# Editing a nanobody against DhaL

The starting design is a 118-residue nanobody that sets all three binding loops against helices and loops of Cloacibacillus DhaL, the ADP-binding subunit of PEP-dependent dihydroxyacetone kinase 2. All structures and binding changes here are computed, and none is confirmed by measurement.

Target: MVKVMEKVRETAESYGGGDFKGMLSAVGMAVLNMGGGATVPLFGSLFSGMARAIPEGVSELTKEQLAEALKSGEARLLKFSKAPLGAKTMVDALTPAVAAFAECGGDIAASLEAARLAAHEGCMKTKDYVAHFGRAKNLGERALGVPDPGAVSVSIIFKAFAKTAAEN

Starting design: QVQLVESGGGLVQPGGSLRLSCAASGFNISFYGMNWYRQVPGQGLEWVTSIGLLGATEYADSVKGRFTVSRDNPKSTVSLQMNSLKPEDTGVYYCMAESAIEEGLYHWGQGTQVTVSS

Co-folded model of the target and the binder:
Amino acid sequence: MVKVMEKVRETAESYGGGDFKGMLSAVGMAVLNMGGGATVPLFGSLFSGMARAIPEGVSELTKEQLAEALKSGEARLLKFSKAPLGAKTMVDALTPAVAAFAECGGDIAASLEAARLAAHEGCMKTKDYVAHFGRAKNLGERALGVPDPGAVSVSIIFKAFAKTAAEN
Amino acid sequence: QVQLVESGGGLVQPGGSLRLSCAASGFNISFYGMNWYRQVPGQGLEWVTSIGLLGATEYADSVKGRFTVSRDNPKSTVSLQMNSLKPEDTGVYYCMAESAIEEGLYHWGQGTQVTVSS
């Protein structure tokens, strides 16, 4: 979880191009190259799906462009995870965050803060779920009281996005 | 070389069972949604089942409750357990891998024949 966040930050800081589409694609590939369980490629699909929705050469995003990128990334992740809400997966944090970003009436910074709060709330709700998929399904009721690790990663990512946007 | 190879097909009586295997080489299936399709005589290509990266599955209504798909990423294999087979299940079964990352990247196997006949 922390390692995924570190790789995302390292890749974004080291990206030499001046465009968001290329940066997000590079982040997606870097996350894939970390290895690990199914969570790693699903994060890769999120960032690759986001990059798909961003025009070539764009170096600044409008809020509307970022909302569409988040929806595109979410859609690709949902296609390949096939996990519904409430199944104790990263989707339980991601879907509320994407919706909160789109529904917020403020600028990008305010909208990322709304998304951060929604991701955190969705992540904490997973404490009450039994895992139906992924490695955690083997824990059964022993997973109760513990948030889903993939949802924690999503919450950390949105926390980092909100912090970066607040700092300008 | 990227390859998907199906095996385990054959002739079976109605009500019988078969287990198909799909072996992948040249790529890492953990980055792919894995799928089974079939070509039924007199019909087009029909989606049978899919298994996602987290192990969540979907089934066509015609096979739900009778077929079970699974994946073993360390062994680079996908399996299809087919129970309570009917003559309508006769066809060529294909494994297909769709990249979660690279849009439009698909790999298809050559197919394995399943024949359900008395």
């Amino acid at each position: 979880m922390v390692k995924v966040m570190e790789k995302v930050r390292e890749t974004a800081e080291s990206y030499g191009g001046g465009d968001f589409k290329g940066m997000l694609s590079a982040v997606g590939m870097a996350v894939l190259n970390m290895g690990g369980g199914a969570t790693v490629p699903l994060f890769g699909s999120l960032f690759s799906g986001m990059a798909r929705a961003i025009p070539e050469g764009v170096s600044e995003l409008t809020k509307e462009q970022l909302a569409e990128a988040l929806k595109s990334g979410e859609a690709r992740l949902l296609k390949f995870s096939k996990a519904p809400l409430g199944a104790k997966t990263m989707v339980d944090a991601l879907t509320p965050a994407v919706a909160a970003f789109a529904e917020c009436g403020g600028d990008i910074a305010a909208s990322l803060e709304a998304a951060r709060l929604a991701a955190h709330e969705g992540c904490m709700k997973t404490k009450d779920y039994v895992a139906h998929f992924g490695r955690a399904k083997n824990l059964g009721e022993r997973a109760l009281g513990v948030p889903d690790p993939g949802a924690v990663s999503v919450s950390i990512i949105f926390k980092a996005f909100a912090k970066t946007a607040a700092e300008n | 070389q990227v390859q998907l190879v199906e095996s385990g097909g054959g002739l079976v009586q109605p009500g019988g069972s078969l287990r198909l295997s799909c072996a992948a080489s040249g790529f890492n299936i953990s980055f792919y949604g894995m799928n089974w399709y079939r070509q039924v005589p007199g019909q087009g290509l029909e989606w049978v089942t899919s298994i996602g990266l987290l192990g969540a599955t979907e089934y066509a209504d015609s096979v739900k409750g009778r077929f079970t798909v699974s994946r073993d990423n360390p062994k680079s294999t996908v399996s299809l357990q087919m129970n309570s087979l009917k003559p309508e299940d006769t066809g060529v079964y294909y494994c297909m891998a769709e990249s979660a990352i690279e849009e439009g990247l698909y790999h298809w196997g050559q197919g394995t024949q399943v024949t359900v006949s008395s």

Numbering is sequential along each chain, with no antibody scheme. In CDR1, F31 rests on target L32 and P41. In CDR2, L53 and L54 share target L42, while A56 and E58 meet target K82. CDR3 lays I101 against target L32, G44 and S45, and forms salt bridges from E98 and E103 to target K79 and R52, respectively.

Each mutant is compared with its parent, the best design so far.

## A56->D + I101->F

For the A56->D + I101->F mutant, predicted binding deteriorates sharply. Alanine lies against target K82 and F133 and gives way to a charge, while isoleucine gives way to a bulky ring beside the target's helices. No reliable pose emerges, so contacts cannot divide the blame.

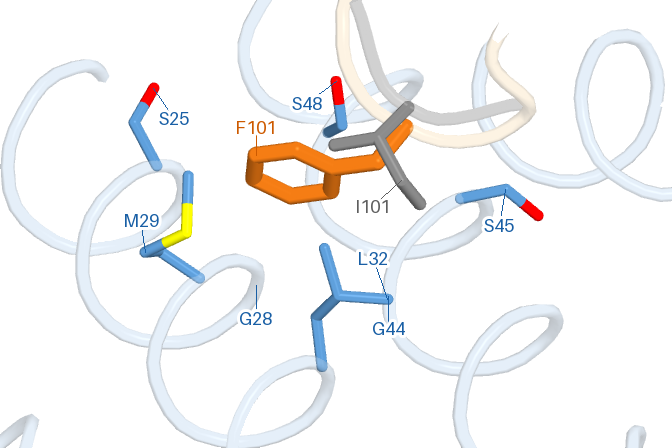
I101->F near target L32, G44 and S45, with the old side chain gray, the new one orange and target residues blue. In every panel, a dashed line is a polar contact in that particular model; the description keeps to bonds found in a majority of the models.

## S30->R + I101->V

In a word, the prediction for S30->R + I101->V is better. Serine only grazes target P41, whereas the longer arginine hydrogen-bonds to the backbone of target G36. Valine keeps target L32 and G44, gives up S45 and adds a backbone hydrogen bond to S48. Either edit could be responsible, and both carry forward.

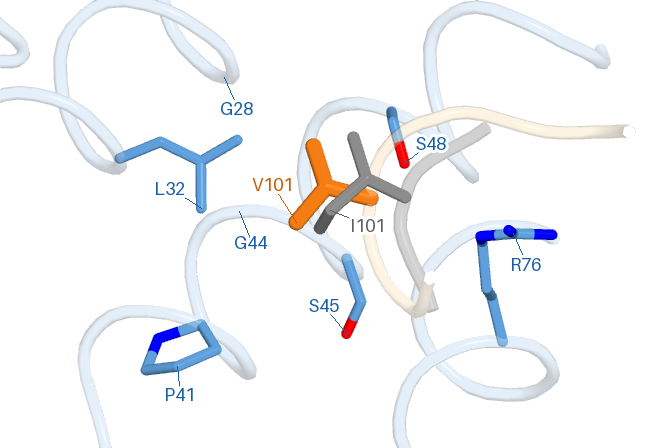
I101->V beside target L32, G44 and S48.

## L53->N + E102->R

With L53->N + E102->R included, the binder is expected to fall far behind the parent. Leucine sits among target P41, L42 and F80, a greasy patch that probably suits polar asparagine poorly. The other edit puts a positive charge where glutamate brushes target R76. Both explanations are tentative, since the mutant cannot be placed reliably.

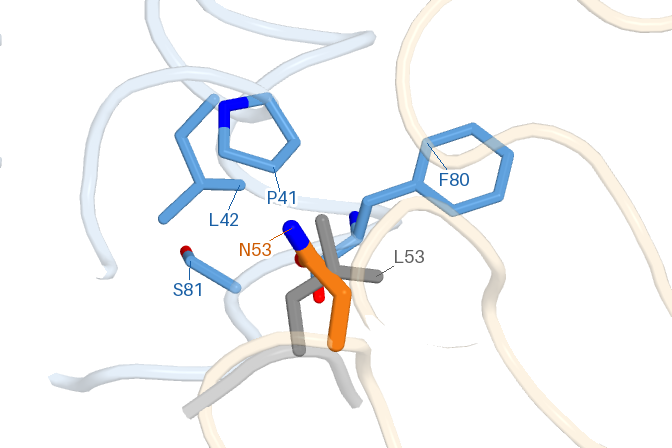
L53->N overlaid on the parent's pose, near target P41, L42 and F80.

## A56->D

If A56->D is introduced alone, the computed verdict is severe impairment. Aspartate keeps alanine's contacts with target K82 and F133, adds S81 and hydrogen-bonds to the K82 backbone, so the contacts don't explain the loss. Stripping water from the carboxylate may cost more than they repay. This edit could also account for the first mutant's decline.

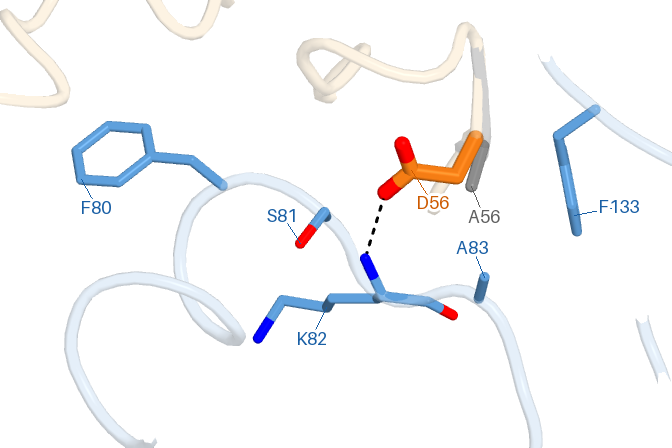
A56->D beside target S81, K82 and F133.

## L54->R + S99->I

Here's the takeaway for L54->R + S99->I: modelled binding drops steeply. In the parent, leucine nestles against target L42, S81 and T89, and S99 makes a backbone hydrogen bond to target R76. Arginine may be too long and polar for leucine's place, but with two edits and no dependable pose, the cause stays open.

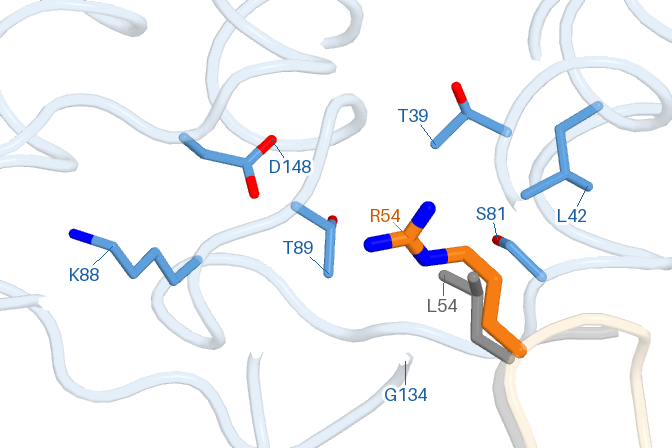
L54->R overlaid on the parent's pose, near target L42, S81 and T89.

## A56->I

With A56->I, the modelled association seems to improve. Isoleucine retains target K82 and F133 and also reaches A83. Lysine has a long hydrocarbon stem beneath its charge, so these neighbours plausibly offer a nonpolar surface that isoleucine covers better than alanine. This mutant becomes the parent.

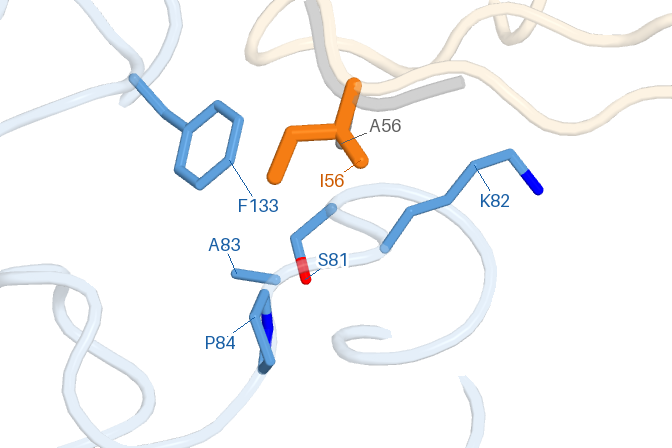
A56->I beside target K82, A83 and F133.

## R30->I + G33->V

For R30->I + G33->V, binding is predicted to deteriorate badly. Isoleucine's side chain cannot replace arginine's hydrogen bonds, which now reach the backbone of target G36 and G37. Valine adds bulk where glycine skims target F80. The mutant's pose is uncertain, and either edit might be at fault.

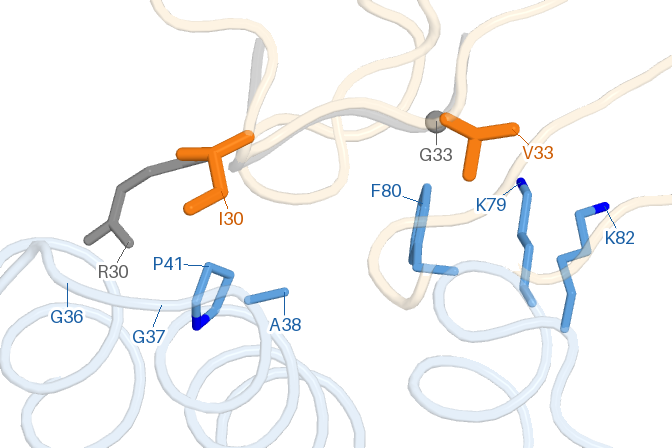
R30->I + G33->V with target G36, G37 and F80.

## L53->I

If I had to sum up the forecast for L53->I in a word, it'd be better. Isoleucine keeps target P41, L42 and the backbone-to-backbone hydrogen bond with F80, while trading packing against F80 for A38. Branching closer to the backbone may fit this patch more snugly.

Elsewhere, binder R30 gains a hydrogen bond to the target M34 backbone, F31 reaches target V31, and V101 reaches target M29. The edit is kept.

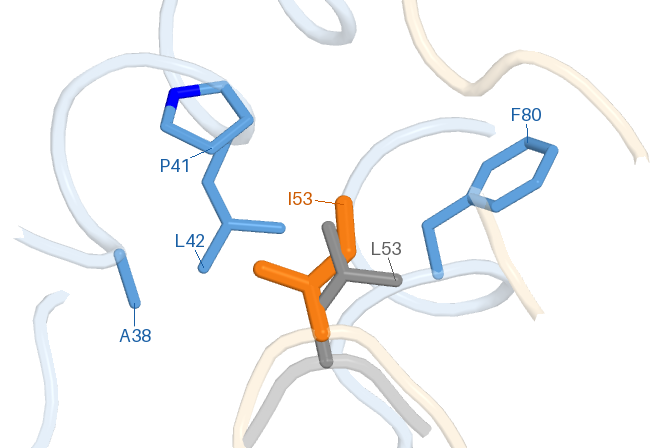
L53->I among target A38, P41, L42 and F80.

## F31->L

As long as F31->L is included, the binder is predicted to underperform the parent. Leucine holds target L32 and P41 but loses V31. Binder R30 also loses its bond to target M34, and V101 and E102 come away from target M29. The broad aromatic ring apparently helps seat its neighbours too.

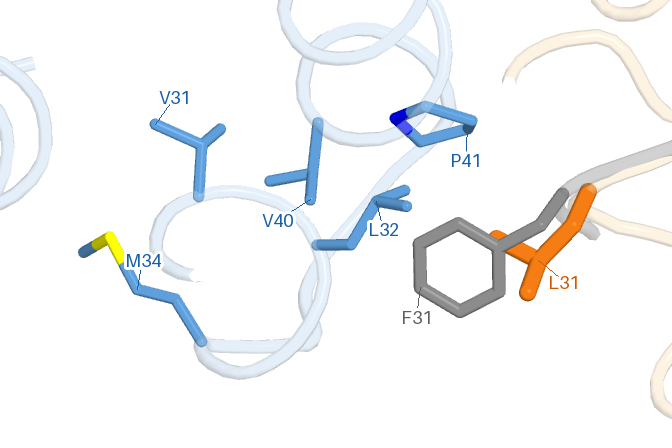
F31->L near target V31, L32 and P41.

## I56->E

If I56->E is introduced, the predicted verdict is heavy impairment. Glutamate still touches target K82 and F133, but loses A83 and forms no salt bridge with the lysine. Contacts with target M34, V31 and A38 vanish elsewhere. Both acids fare poorly here, which suggests that nonpolar packing matters more than the nearby positive charge.

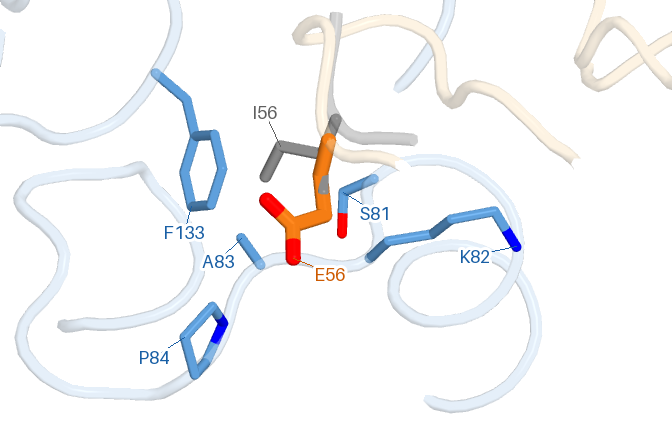
I56->E beside target K82, A83 and F133.

## E103->Y

The takeaway for E103->Y is that computed binding deteriorates greatly. Glutamate lies against target R52 and R76 and forms a salt bridge with R52. Neutral tyrosine cannot supply that pairing, a likely reason for the loss, although there is no trustworthy pose to inspect.

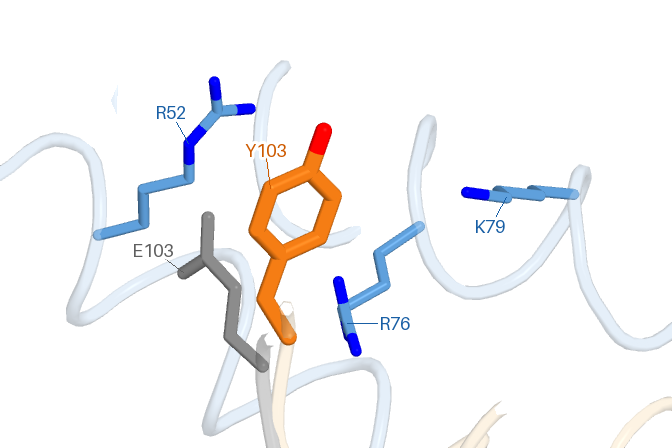
E103->Y overlaid on the parent's pose, near target R52, R76 and K79.

## V101->L

With V101->L, the predicted association seems to weaken. Leucine preserves target L32, G44 and the backbone hydrogen bond to S48, but loses M29 and V31. Binder F31 and E102 shed packing as well. A longer side chain may prop the loop away from the target's helix.

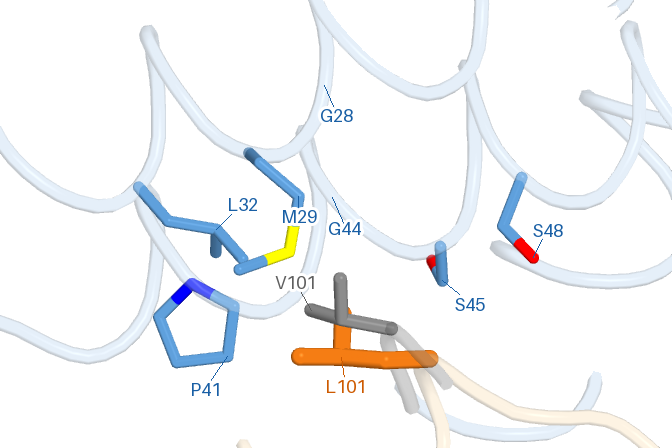
V101->L near target M29, L32, G44 and S48.

## G33->V

For G33->V alone, predicted binding falls drastically, and no convincing pose is found. Glycine makes only glancing contact with target F80, so its value may lie in the room it leaves or the backbone shapes it permits. This edit could explain the earlier R30->I + G33->V result by itself.

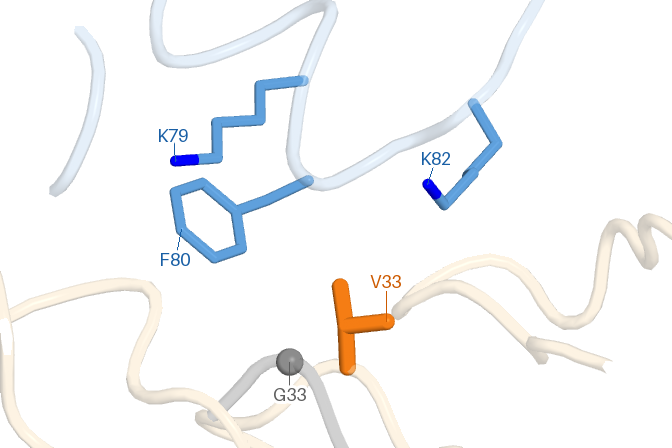
G33->V near target K79, F80 and K82.

## E58->Y

The one-word prediction for E58->Y is worse. Tyrosine still leans on target K82 and adds a hydrogen bond to its backbone, but glutamate's salt bridge is gone. Position 58 thus appears to be where an acid usefully meets this lysine, in contrast to position 56.

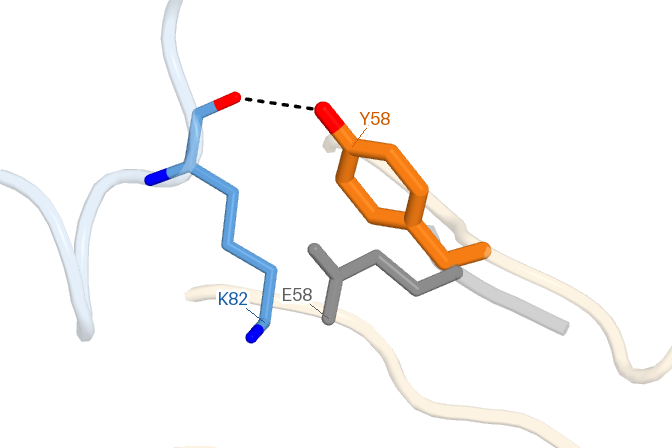
E58->Y beside target K82.

## L54->V + S99->N

With L54->V + S99->N in place, the binder is expected to trail the parent by a wide margin. The shorter valine only skims target L42 and S81 and loses T89, while asparagine retains the backbone hydrogen bond to target R76. Binder I53 picks up target F80, but contacts with target M34, V31 and M29 are lost elsewhere. Loose packing at 54 is the likelier cause, though neither edit is tested alone.

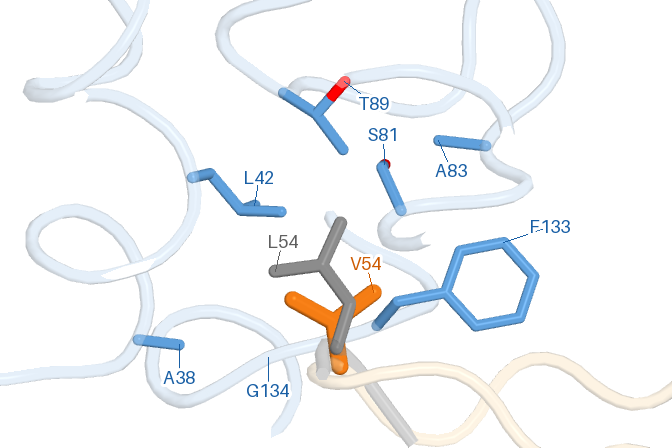
L54->V near target L42, S81 and T89.

## G52->M

If G52->M is introduced, the computed verdict is essentially no change. Glycine hardly reaches target F80 and K82, while methionine settles against both and S81. The added contact brings no evident gain, perhaps because immobilizing a flexible side chain has its own cost. The parent keeps glycine.

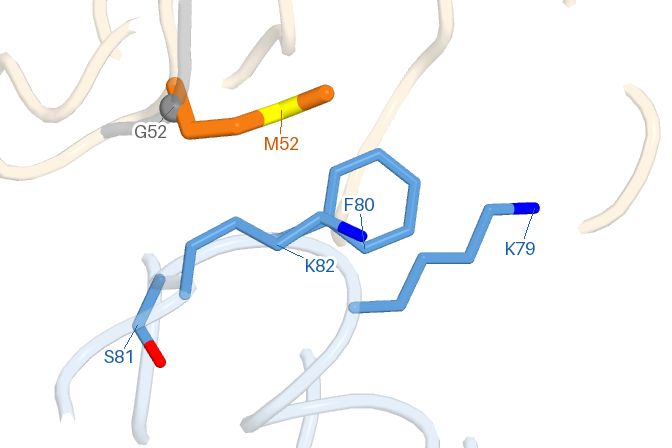
G52->M beside target F80, S81 and K82.

## I53->L + A100->V

Here's the takeaway for I53->L + A100->V: predicted binding is much weaker. Restoring leucine gives up target A38 and undoes an earlier gain. Valine keeps alanine's contact with target F80 and backbone hydrogen bond to R76, and adds S45, yet binder F31 and E102 lose packing. Extra bulk at 100 may compound the reversal by shifting CDR3.

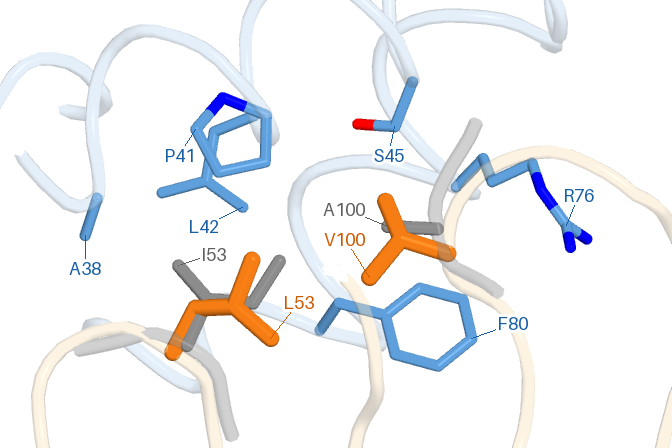
I53->L + A100->V with target A38, S45, R76 and F80.

## F31->L + S99->G

With F31->L + S99->G, the modelled association seems to deteriorate severely. Leucine again loses target V31, while glycine keeps the backbone hydrogen bond to target R76. Binder R30 loses its bonds to target G36 and G37, and E102 leaves target L32. The drop exceeds that of F31->L alone, suggesting that glycine adds harm, possibly by loosening CDR3.

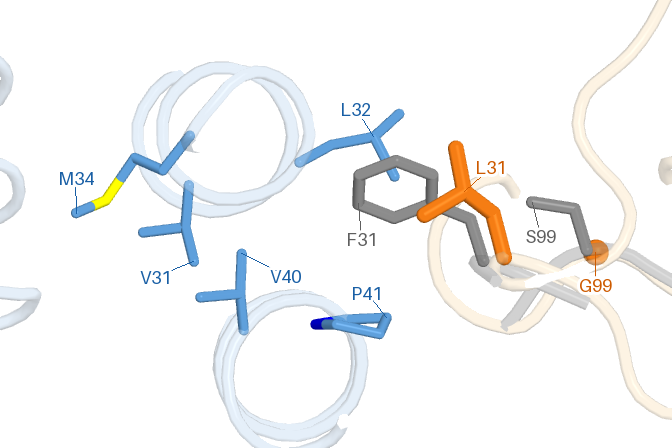
F31->L + S99->G, with target V31, L32 and P41 shown.

## The final design

The best design combines S30->R + L53->I + A56->I + I101->V. It is predicted to bind far better than the start, with a confidently modelled interface.

Final design: QVQLVESGGGLVQPGGSLRLSCAASGFNIRFYGMNWYRQVPGQGLEWVTSIGILGITEYADSVKGRFTVSRDNPKSTVSLQMNSLKPEDTGVYYCMAESAVEEGLYHWGQGTQVTVSS

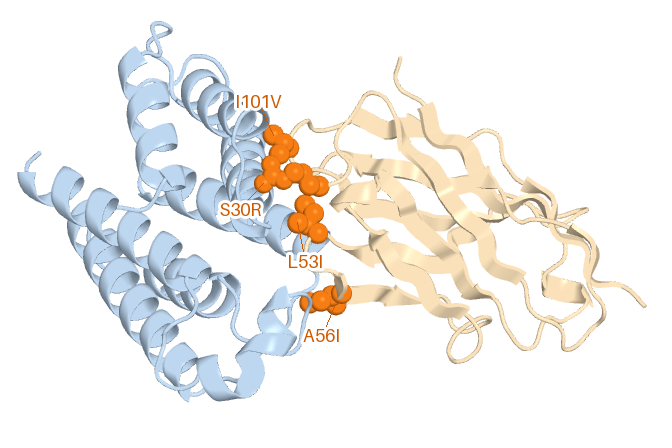
The final complex, with the target pale blue, the binder pale orange and side chains that differ from the start as orange spheres.

## What this target wants

The predictions favor closely fitted nonpolar side chains: F31 on target V31, L32 and P41; I53 on target A38, P41 and L42; L54 on target L42, S81 and T89; and I56 on target K82, A83 and F133. At binder position 101, compact valine does better than leucine.

Around that core, they favor acids at 58 and 103, paired with target K82 and R52. Binder R30 bonds to the backbone of the target's glycine-rich loop, though its benefit is never isolated, and the salt bridge from E98 to target K79 goes untested.

They argue against acids at 56, valine at 33, leucine at 31 and tyrosine at 58 or 103. Paired edits suggest, less firmly, leaving L54, S99 and A100 alone. Extra contacts are no guarantee, since predicted binding here seems to depend on shape and charge suiting the exact position.